Designing a minibinder against a Clostridium ComFB family protein

The target is a late competence development ComFB family protein from Clostridium, or possibly one domain of it: MSREFLNYSEVIVKNLLDKLLLSYSDICKCEKCKADMMALSLNYVKPRYVVSEKGQLYTKAQTEINHGEMVVITSSVLRAIEVVSANPRHD

The starting design is a 94-residue helical minibinder: DDIDEDFEAFEAANLAFSNGEISAIEWARRVVEAVLKASSKEMRRFLRRAAKLLFDVLKDQYRATHSPEEAAEFDREIDEVDRELDRRVDAADQ

Structure prediction before any mutation:
């Protein structure tokens, strides 16, 4: 399947999650917990579907200059980290 | 665990900021108030860390989108709010 479109929020959230987790030393960061954090974050964040490479570049630039939007996204990821880390679902 | 309720004040401040209703500094002050409204000492500790991470993200964005002088002034203003957060949380946890 061609990757002609994607939800750019997944890219933003993944990059934020990886960066933010560096600031935590006492929570579980296993692959299951990270997947739970990723999924929960994406449920909090509005989708940003883009069709082309130009659309991806435009969306990236827009989120970089919109400070309030970035704060909203970051807060959603932080919320997901707390929810998952307080009650991990790993075996 | 009432994590959703503890994040309500954060979300309200974020929305006001993203809508252009308040300045970044006023947003930072409202974040401090949101931390102090935490439902427990443990939640307040988590929200304090979250607030500091949000301040860092915003400072990084200002550094990327403003002159060095503007970014340095913003850093100083945010750092003052960060110190106030520490003072008030420390007092609340006494």
């Amino acid at each position: 399947m061609s990757r002609e479109f994607l939800n750019y929020s997944e890219v933003i959230v993944k990059n934020l999650l990886d960066k933010l987790l560096l600031s935590y030393s006492d929570i579980c960061k296993c692959e299951k917990c990270k997947a739970d954090m990723m999924a929960l974050s994406l449920n909090y964040v509005k989708p940003r579907y883009v069709v082309s490479e130009k659309g991806q570049l435009y969306t990236k630039a827009q989120t970089e200059i919109n400070h309030g939007e970035m704060v909203v996204i970051t807060s959603s990821v932080l919320r997901a980290i707390e929810v998952v880390s307080a009650n991990p679902r790993h075996d | 665990d009432d994590i959703d309720e503890d994040f309500e004040a954060f979300e309200a401040a974020n929305l006001a900021f993203s809508n252009g209703e308040i300045s970044a500094i006023e947003w930072a002050r409202r974040v401090v108030e949101a931390v102090l409204k935490a439902s427990s000492k443990e939640m307040r500790r988590f929200l304090r860390r979250a607030a500091k991470l949000l301040f860092d993200v915003l400072k990084d964005q200002y550094r990327a989108t403003h002159s060095p002088e503007e970014a340095a002034e913003f850093d100083r203003e945010i750092d003052e709010v960060d110190r106030e957060l520490d003072r008030r949380v420390d007092a609340a946890d006494q």

The site is mostly helical. The binder's first helix lies along the target from His67 to Val83, with salt bridges to target Arg79. Its third helix covers the target's hydrophobic Leu20, Met70, Val71 and Leu78 and reaches the more polar Lys19, Ser23 and Tyr24. All structures and outcomes here are computed predictions, not laboratory measurements. Each variant is made from, and compared with, the best design so far, called the template.

Is S18A predicted to be good or bad for binding? Neither. Binder Ser18, in the first helix, rests against target Gly68, and alanine does the same. The hydroxyl therefore seems to add little, and the template stays as it is.

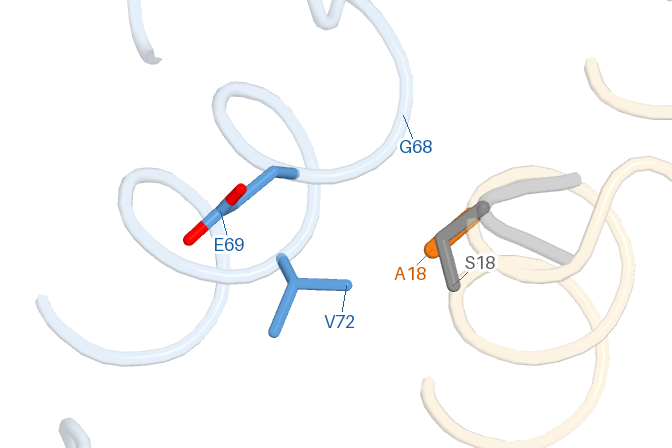
S18A near target Gly68, Glu69 and Val72, with the old side chain gray, the new one orange and target residues blue. Here and below, any dashes link polar atoms that lie close in one sampled model; the discussion ignores those that don't recur across predictions.

Is L54F expected to improve on the template? No, it is a large step backward. Binder Leu54, in the third helix, sits against target Val71, Thr74 and Leu78. With phenylalanine there, the binder cannot be placed reliably on the target, perhaps because the rigid ring is too bulky.

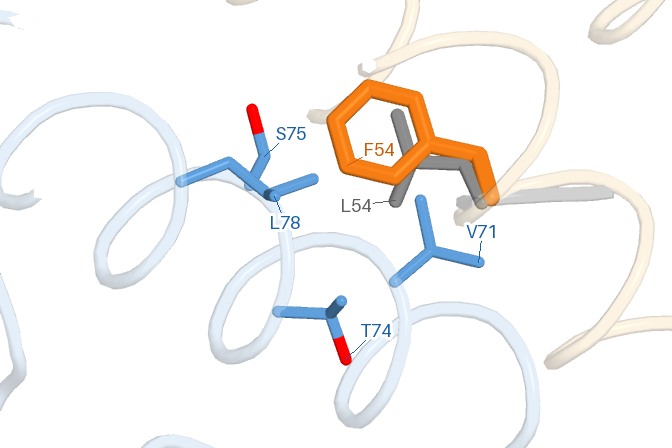
L54F laid onto the earlier design's pose, beside target Val71, Thr74, Ser75 and Leu78.

Would D1S+L54Q make predicted binding worse or better? Neither. Binder position 1, in a loop, makes no lasting contact either way. Gln54 keeps leucine's partners and adds a hydrogen bond to the backbone of target Val71, while binder Gln61 loses its hydrogen bond to target His67. A flexible polar side chain apparently fits here, but the pair is not kept.

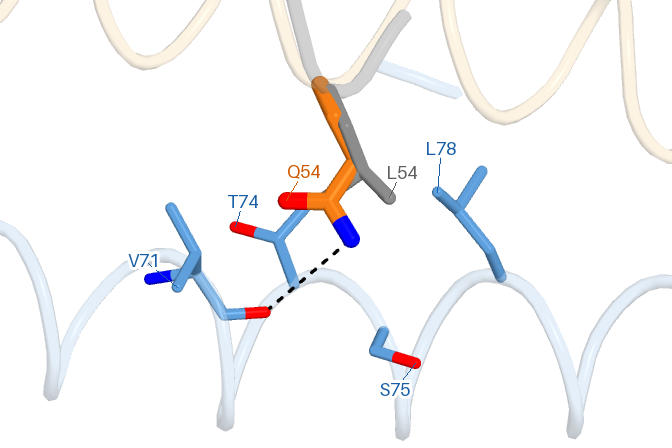
L54Q beside target Val71, Thr74, Ser75 and Leu78.

Is it true that I3S+R49Q would leave modelled binding unaffected? Yes, essentially. In the first helix, serine gives up the contacts of binder Ile3 with target Glu82 and Val83. In the third, Gln49 stays against target Tyr24 and adds a hydrogen bond to the backbone of target Ser23. Losses and gains may cancel, and the template stands.

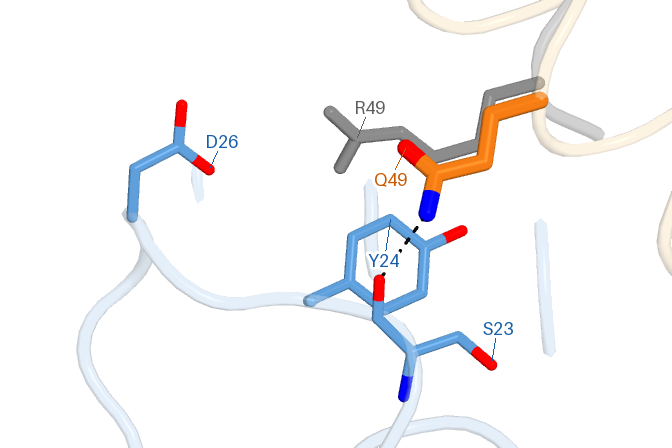
R49Q beside target Ser23, Tyr24 and Asp26.

Is the L53N variant predicted to bind more strongly than the template? Yes, more strongly. Binder Leu53, in the third helix, touches target Leu20, Ser23, Tyr24 and Leu78. Asparagine lets go of the tyrosine, keeps the leucines and hydrogen bonds to the serine. A small amide probably suits this border between hydrophobic and polar surface. This variant becomes the template.

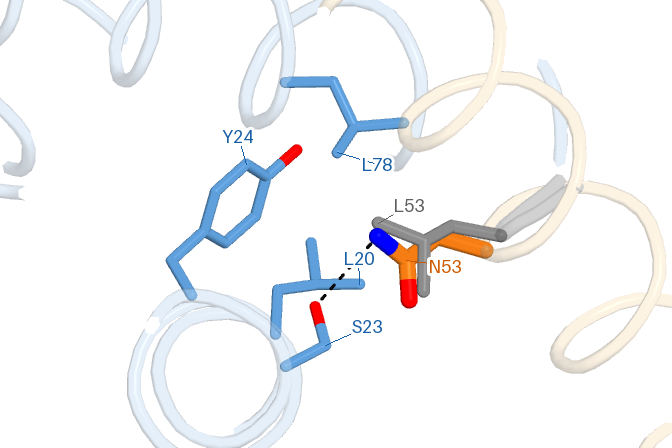
L53N among target Leu20, Ser23, Tyr24 and Leu78.

Which word fits the predicted binding of L54Y, stronger or weaker? Weaker, by far. Binder Leu54 nestles against target Val71, Thr74 and Leu78, whereas the tyrosine variant finds no dependable binding position. With both aromatic rings failing and glutamine tolerated, size and shape look more restrictive here than polarity.

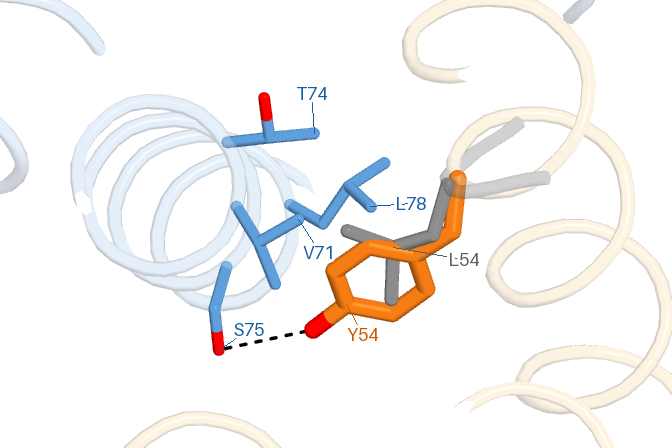
L54Y beside target Val71, Thr74, Ser75 and Leu78.

Is Q61H+D75E good or bad for computed binding? Good. Binder Gln61, late in the third helix, hydrogen bonds to the backbone of target Thr63 and Glu64. Histidine bonds to the backbone of target Ile65 instead and gains contact with Asn66, while still touching Met70 and hydrogen bonding to His67. Binder Val57 also picks up target Leu16.

Binder position 75, in the fourth helix, has no stable contact before or after. Histidine, whose ring can both pack and hydrogen bond, is thus the likelier cause, though no variant isolates it. Both substitutions are carried forward.

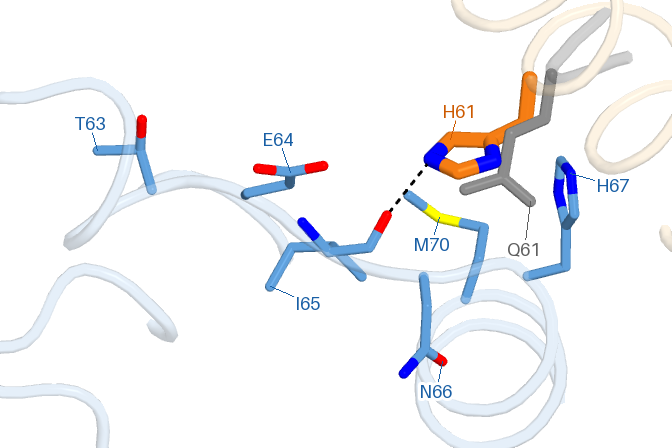
Q61H beside target Thr63, Glu64, Ile65, Asn66, His67 and Met70.

Is E11H+F46I predicted to be an improvement on the template? Yes, an improvement. In the first helix, histidine forfeits the salt bridge from binder Glu11 to target Arg79. In the third, Phe46 touches target Tyr24, Ile81 and Glu82, while isoleucine keeps only Glu82. Elsewhere, binder Phe7 gains target Glu82, and binder His66 shifts from packing against target His67 to hydrogen bonding with it. These mixed changes do not clearly explain the gain, and neither substitution can be credited alone. Both join the template.

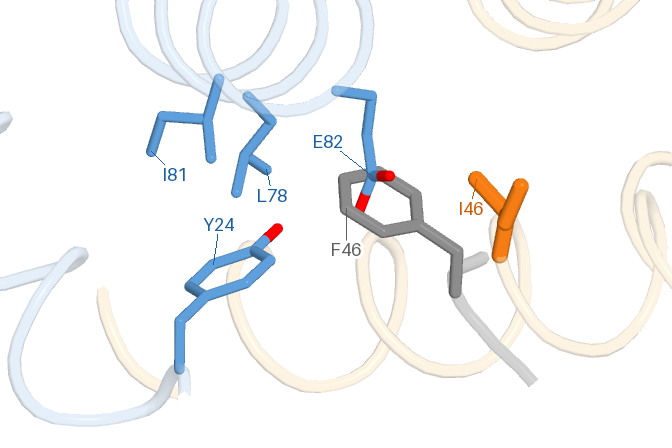
F46I beside target Tyr24, Leu78, Ile81 and Glu82.

Would K37A+R49Q be expected to make the binder worse or better? Neither. Binder position 37, in the second helix, has no settled contact with either side chain. Gln49 again keeps arginine's contact with target Tyr24 and bonds to the backbone of target Ser23. That new hydrogen bond brings no evident benefit, and the pair is left behind.

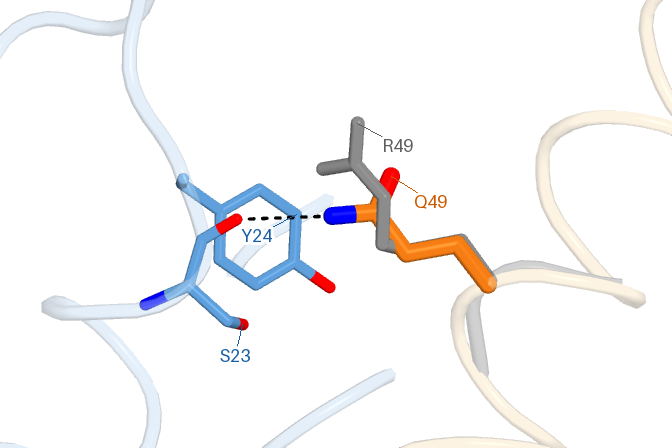
R49Q beside target Ser23 and Tyr24.

Is it true that W27V would leave binding unaffected? No, predicted binding drops sharply. Binder Trp27 reaches from the second helix to target Val71, and valine does not. Binder Leu54, Leu58 and His61 also lose target Leu78, His67 and Asn66, respectively. The large ring may both touch the target and brace the third helix.

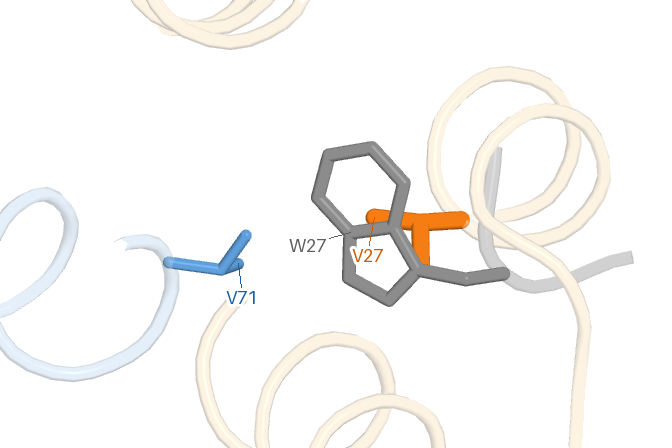
W27V near target Val71.

Is the F7V variant a stronger binder than the template? No, it is predicted to be weaker. Binder Phe7, in the first helix, spreads across target Leu78, Arg79 and Glu82. Valine holds none of them, and binder Ile3 loses target Glu82 and Val83 too. Valine seems too short to anchor this end of the helix.

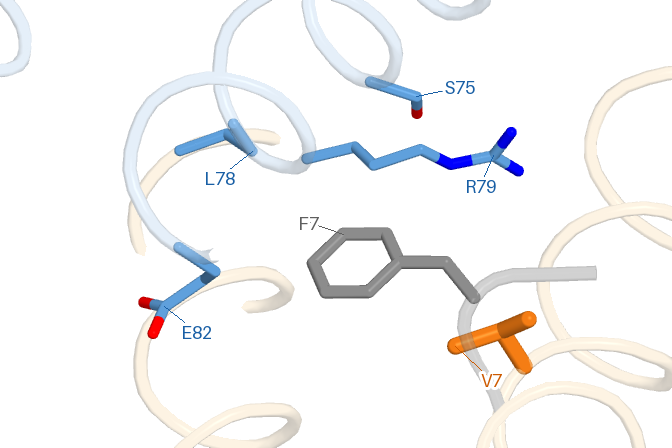
F7V beside target Ser75, Leu78, Arg79 and Glu82.

Stronger or weaker: which describes the modelled binding of D60E? Neither, it is about equal. Binder Asp60, in the third helix, forms a salt bridge with target Lys19, and glutamate preserves it. The flexible lysine presumably accommodates either length. The template keeps aspartate.

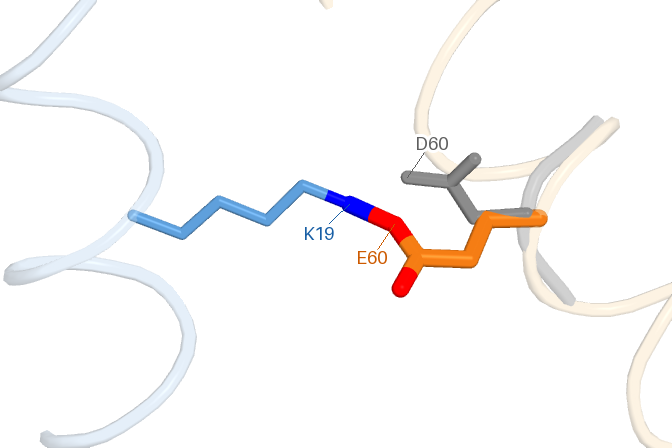
D60E beside target Lys19.

Is W27I+V57K good or bad for predicted binding? Very bad. Binder Trp27 touches target Val71, and Val57, in the third helix, sits against target Leu16, Met70 and Thr74. The variant yields no trustworthy complex, so its contacts are unknown. Losing tryptophan could be enough, as W27V suggests, but a long, charged lysine on this largely hydrophobic patch may add to the damage.

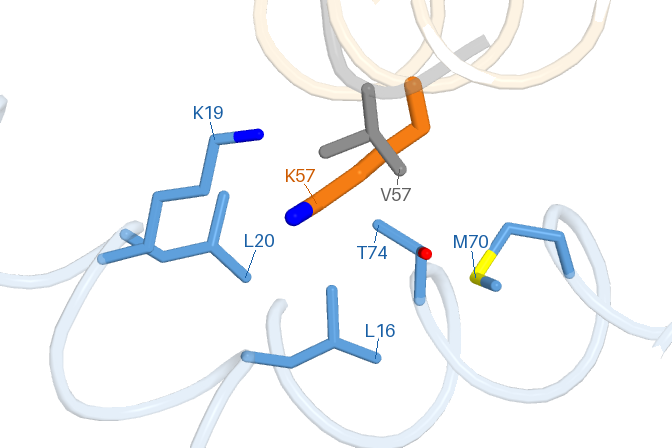
V57K laid onto the earlier design's pose, near target Leu16, Lys19, Leu20, Met70 and Thr74.

Is D4I expected to improve on the template? No, it is roughly equal. Binder Asp4, early in the first helix, forms a salt bridge with target Arg79, whereas isoleucine only grazes target Arg79 and Val83. The charge pair appears dispensable, although aspartate stays in the template.

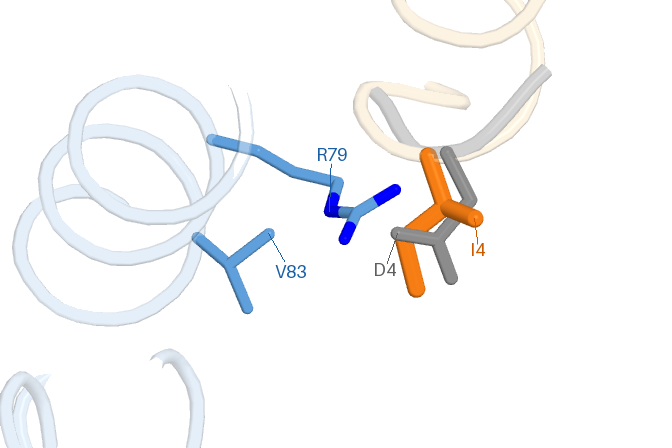
D4I near target Arg79 and Val83.

Would F7I+V57T make computed binding worse or better? Much worse. Binder Ile7 keeps phenylalanine's contacts with target Leu78, Arg79 and Glu82, though binder Ile3 loses target Val83. Thr57 loses valine's hold on target Leu16, Met70 and Thr74. Threonine is shaped like valine but has a hydroxyl in place of a methyl, so polarity at position 57 is a plausible cause. A share for F7I cannot be excluded.

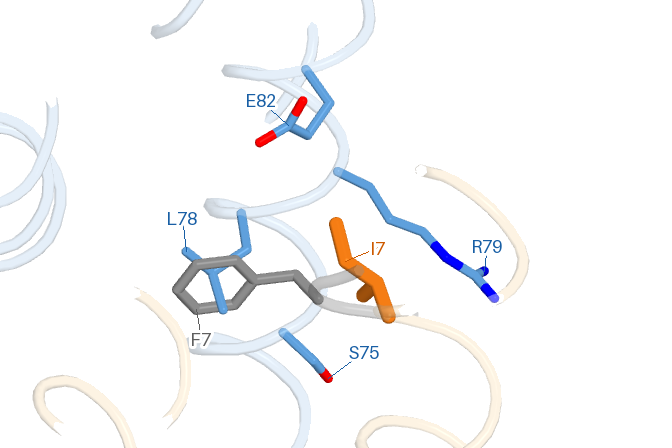
F7I with the old binder laid onto the new pose, beside target Ser75, Leu78, Arg79 and Glu82.

Is it true that A92V would leave predicted binding unaffected? Yes, essentially. Binder position 92 lies in the fourth helix, where neither alanine nor valine engages the target. The substitution is not kept.

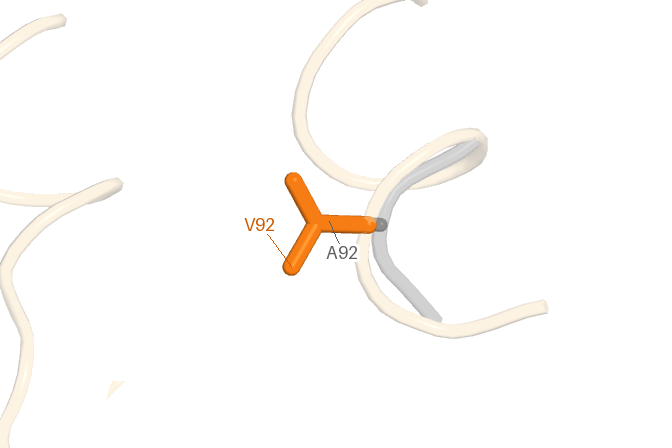
A92V, with no target residue near enough to draw.

The best design carries E11H+F46I+L53N+Q61H+D75E and is predicted to bind far better than the start, with a confidently modelled interface: DDIDEDFEAFHAANLAFSNGEISAIEWARRVVEAVLKASSKEMRRILRRAAKNLFDVLKDHYRATHSPEEAAEFEREIDEVDRELDRRVDAADQ

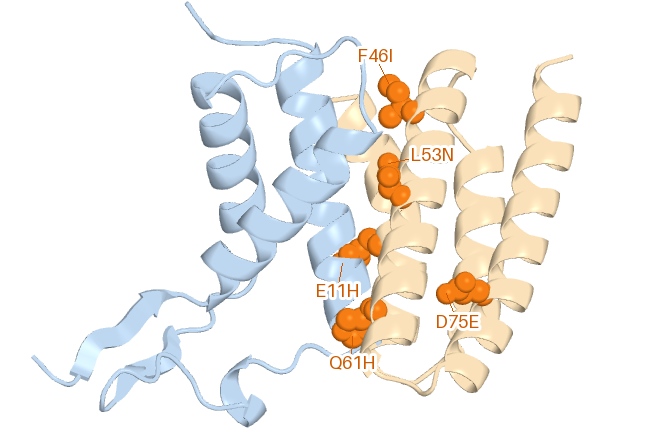
The final complex, with the target pale blue, the binder pale orange and side chains that differ from the start as orange spheres.

What does this target want from a binder? The predictions favor a closely fitted hydrophobic center. Binder Leu54 lies against target Val71, Thr74 and Leu78, binder Val57 against target Leu16 and Met70, and the binder's large Trp27 reaches target Val71. Binder position 7 appears to need enough reach to cover target Leu78, Arg79 and Glu82, which phenylalanine supplies.

Around that center, they favor polar side chains that both pack and hydrogen bond: binder Asn53 at target Ser23, and probably binder His61 at target Ile65 and His67. The gain with His61 comes only alongside Glu75, as that with Ile46 comes alongside His11. Either acid serves at binder position 60, and the salt bridges to target Arg79 seem optional.

The predictions argue against aromatic rings at binder position 54, smaller branched residues in place of Trp27, and valine at position 7. Charged or polar residues at position 57 also look risky, though that evidence comes only from paired substitutions.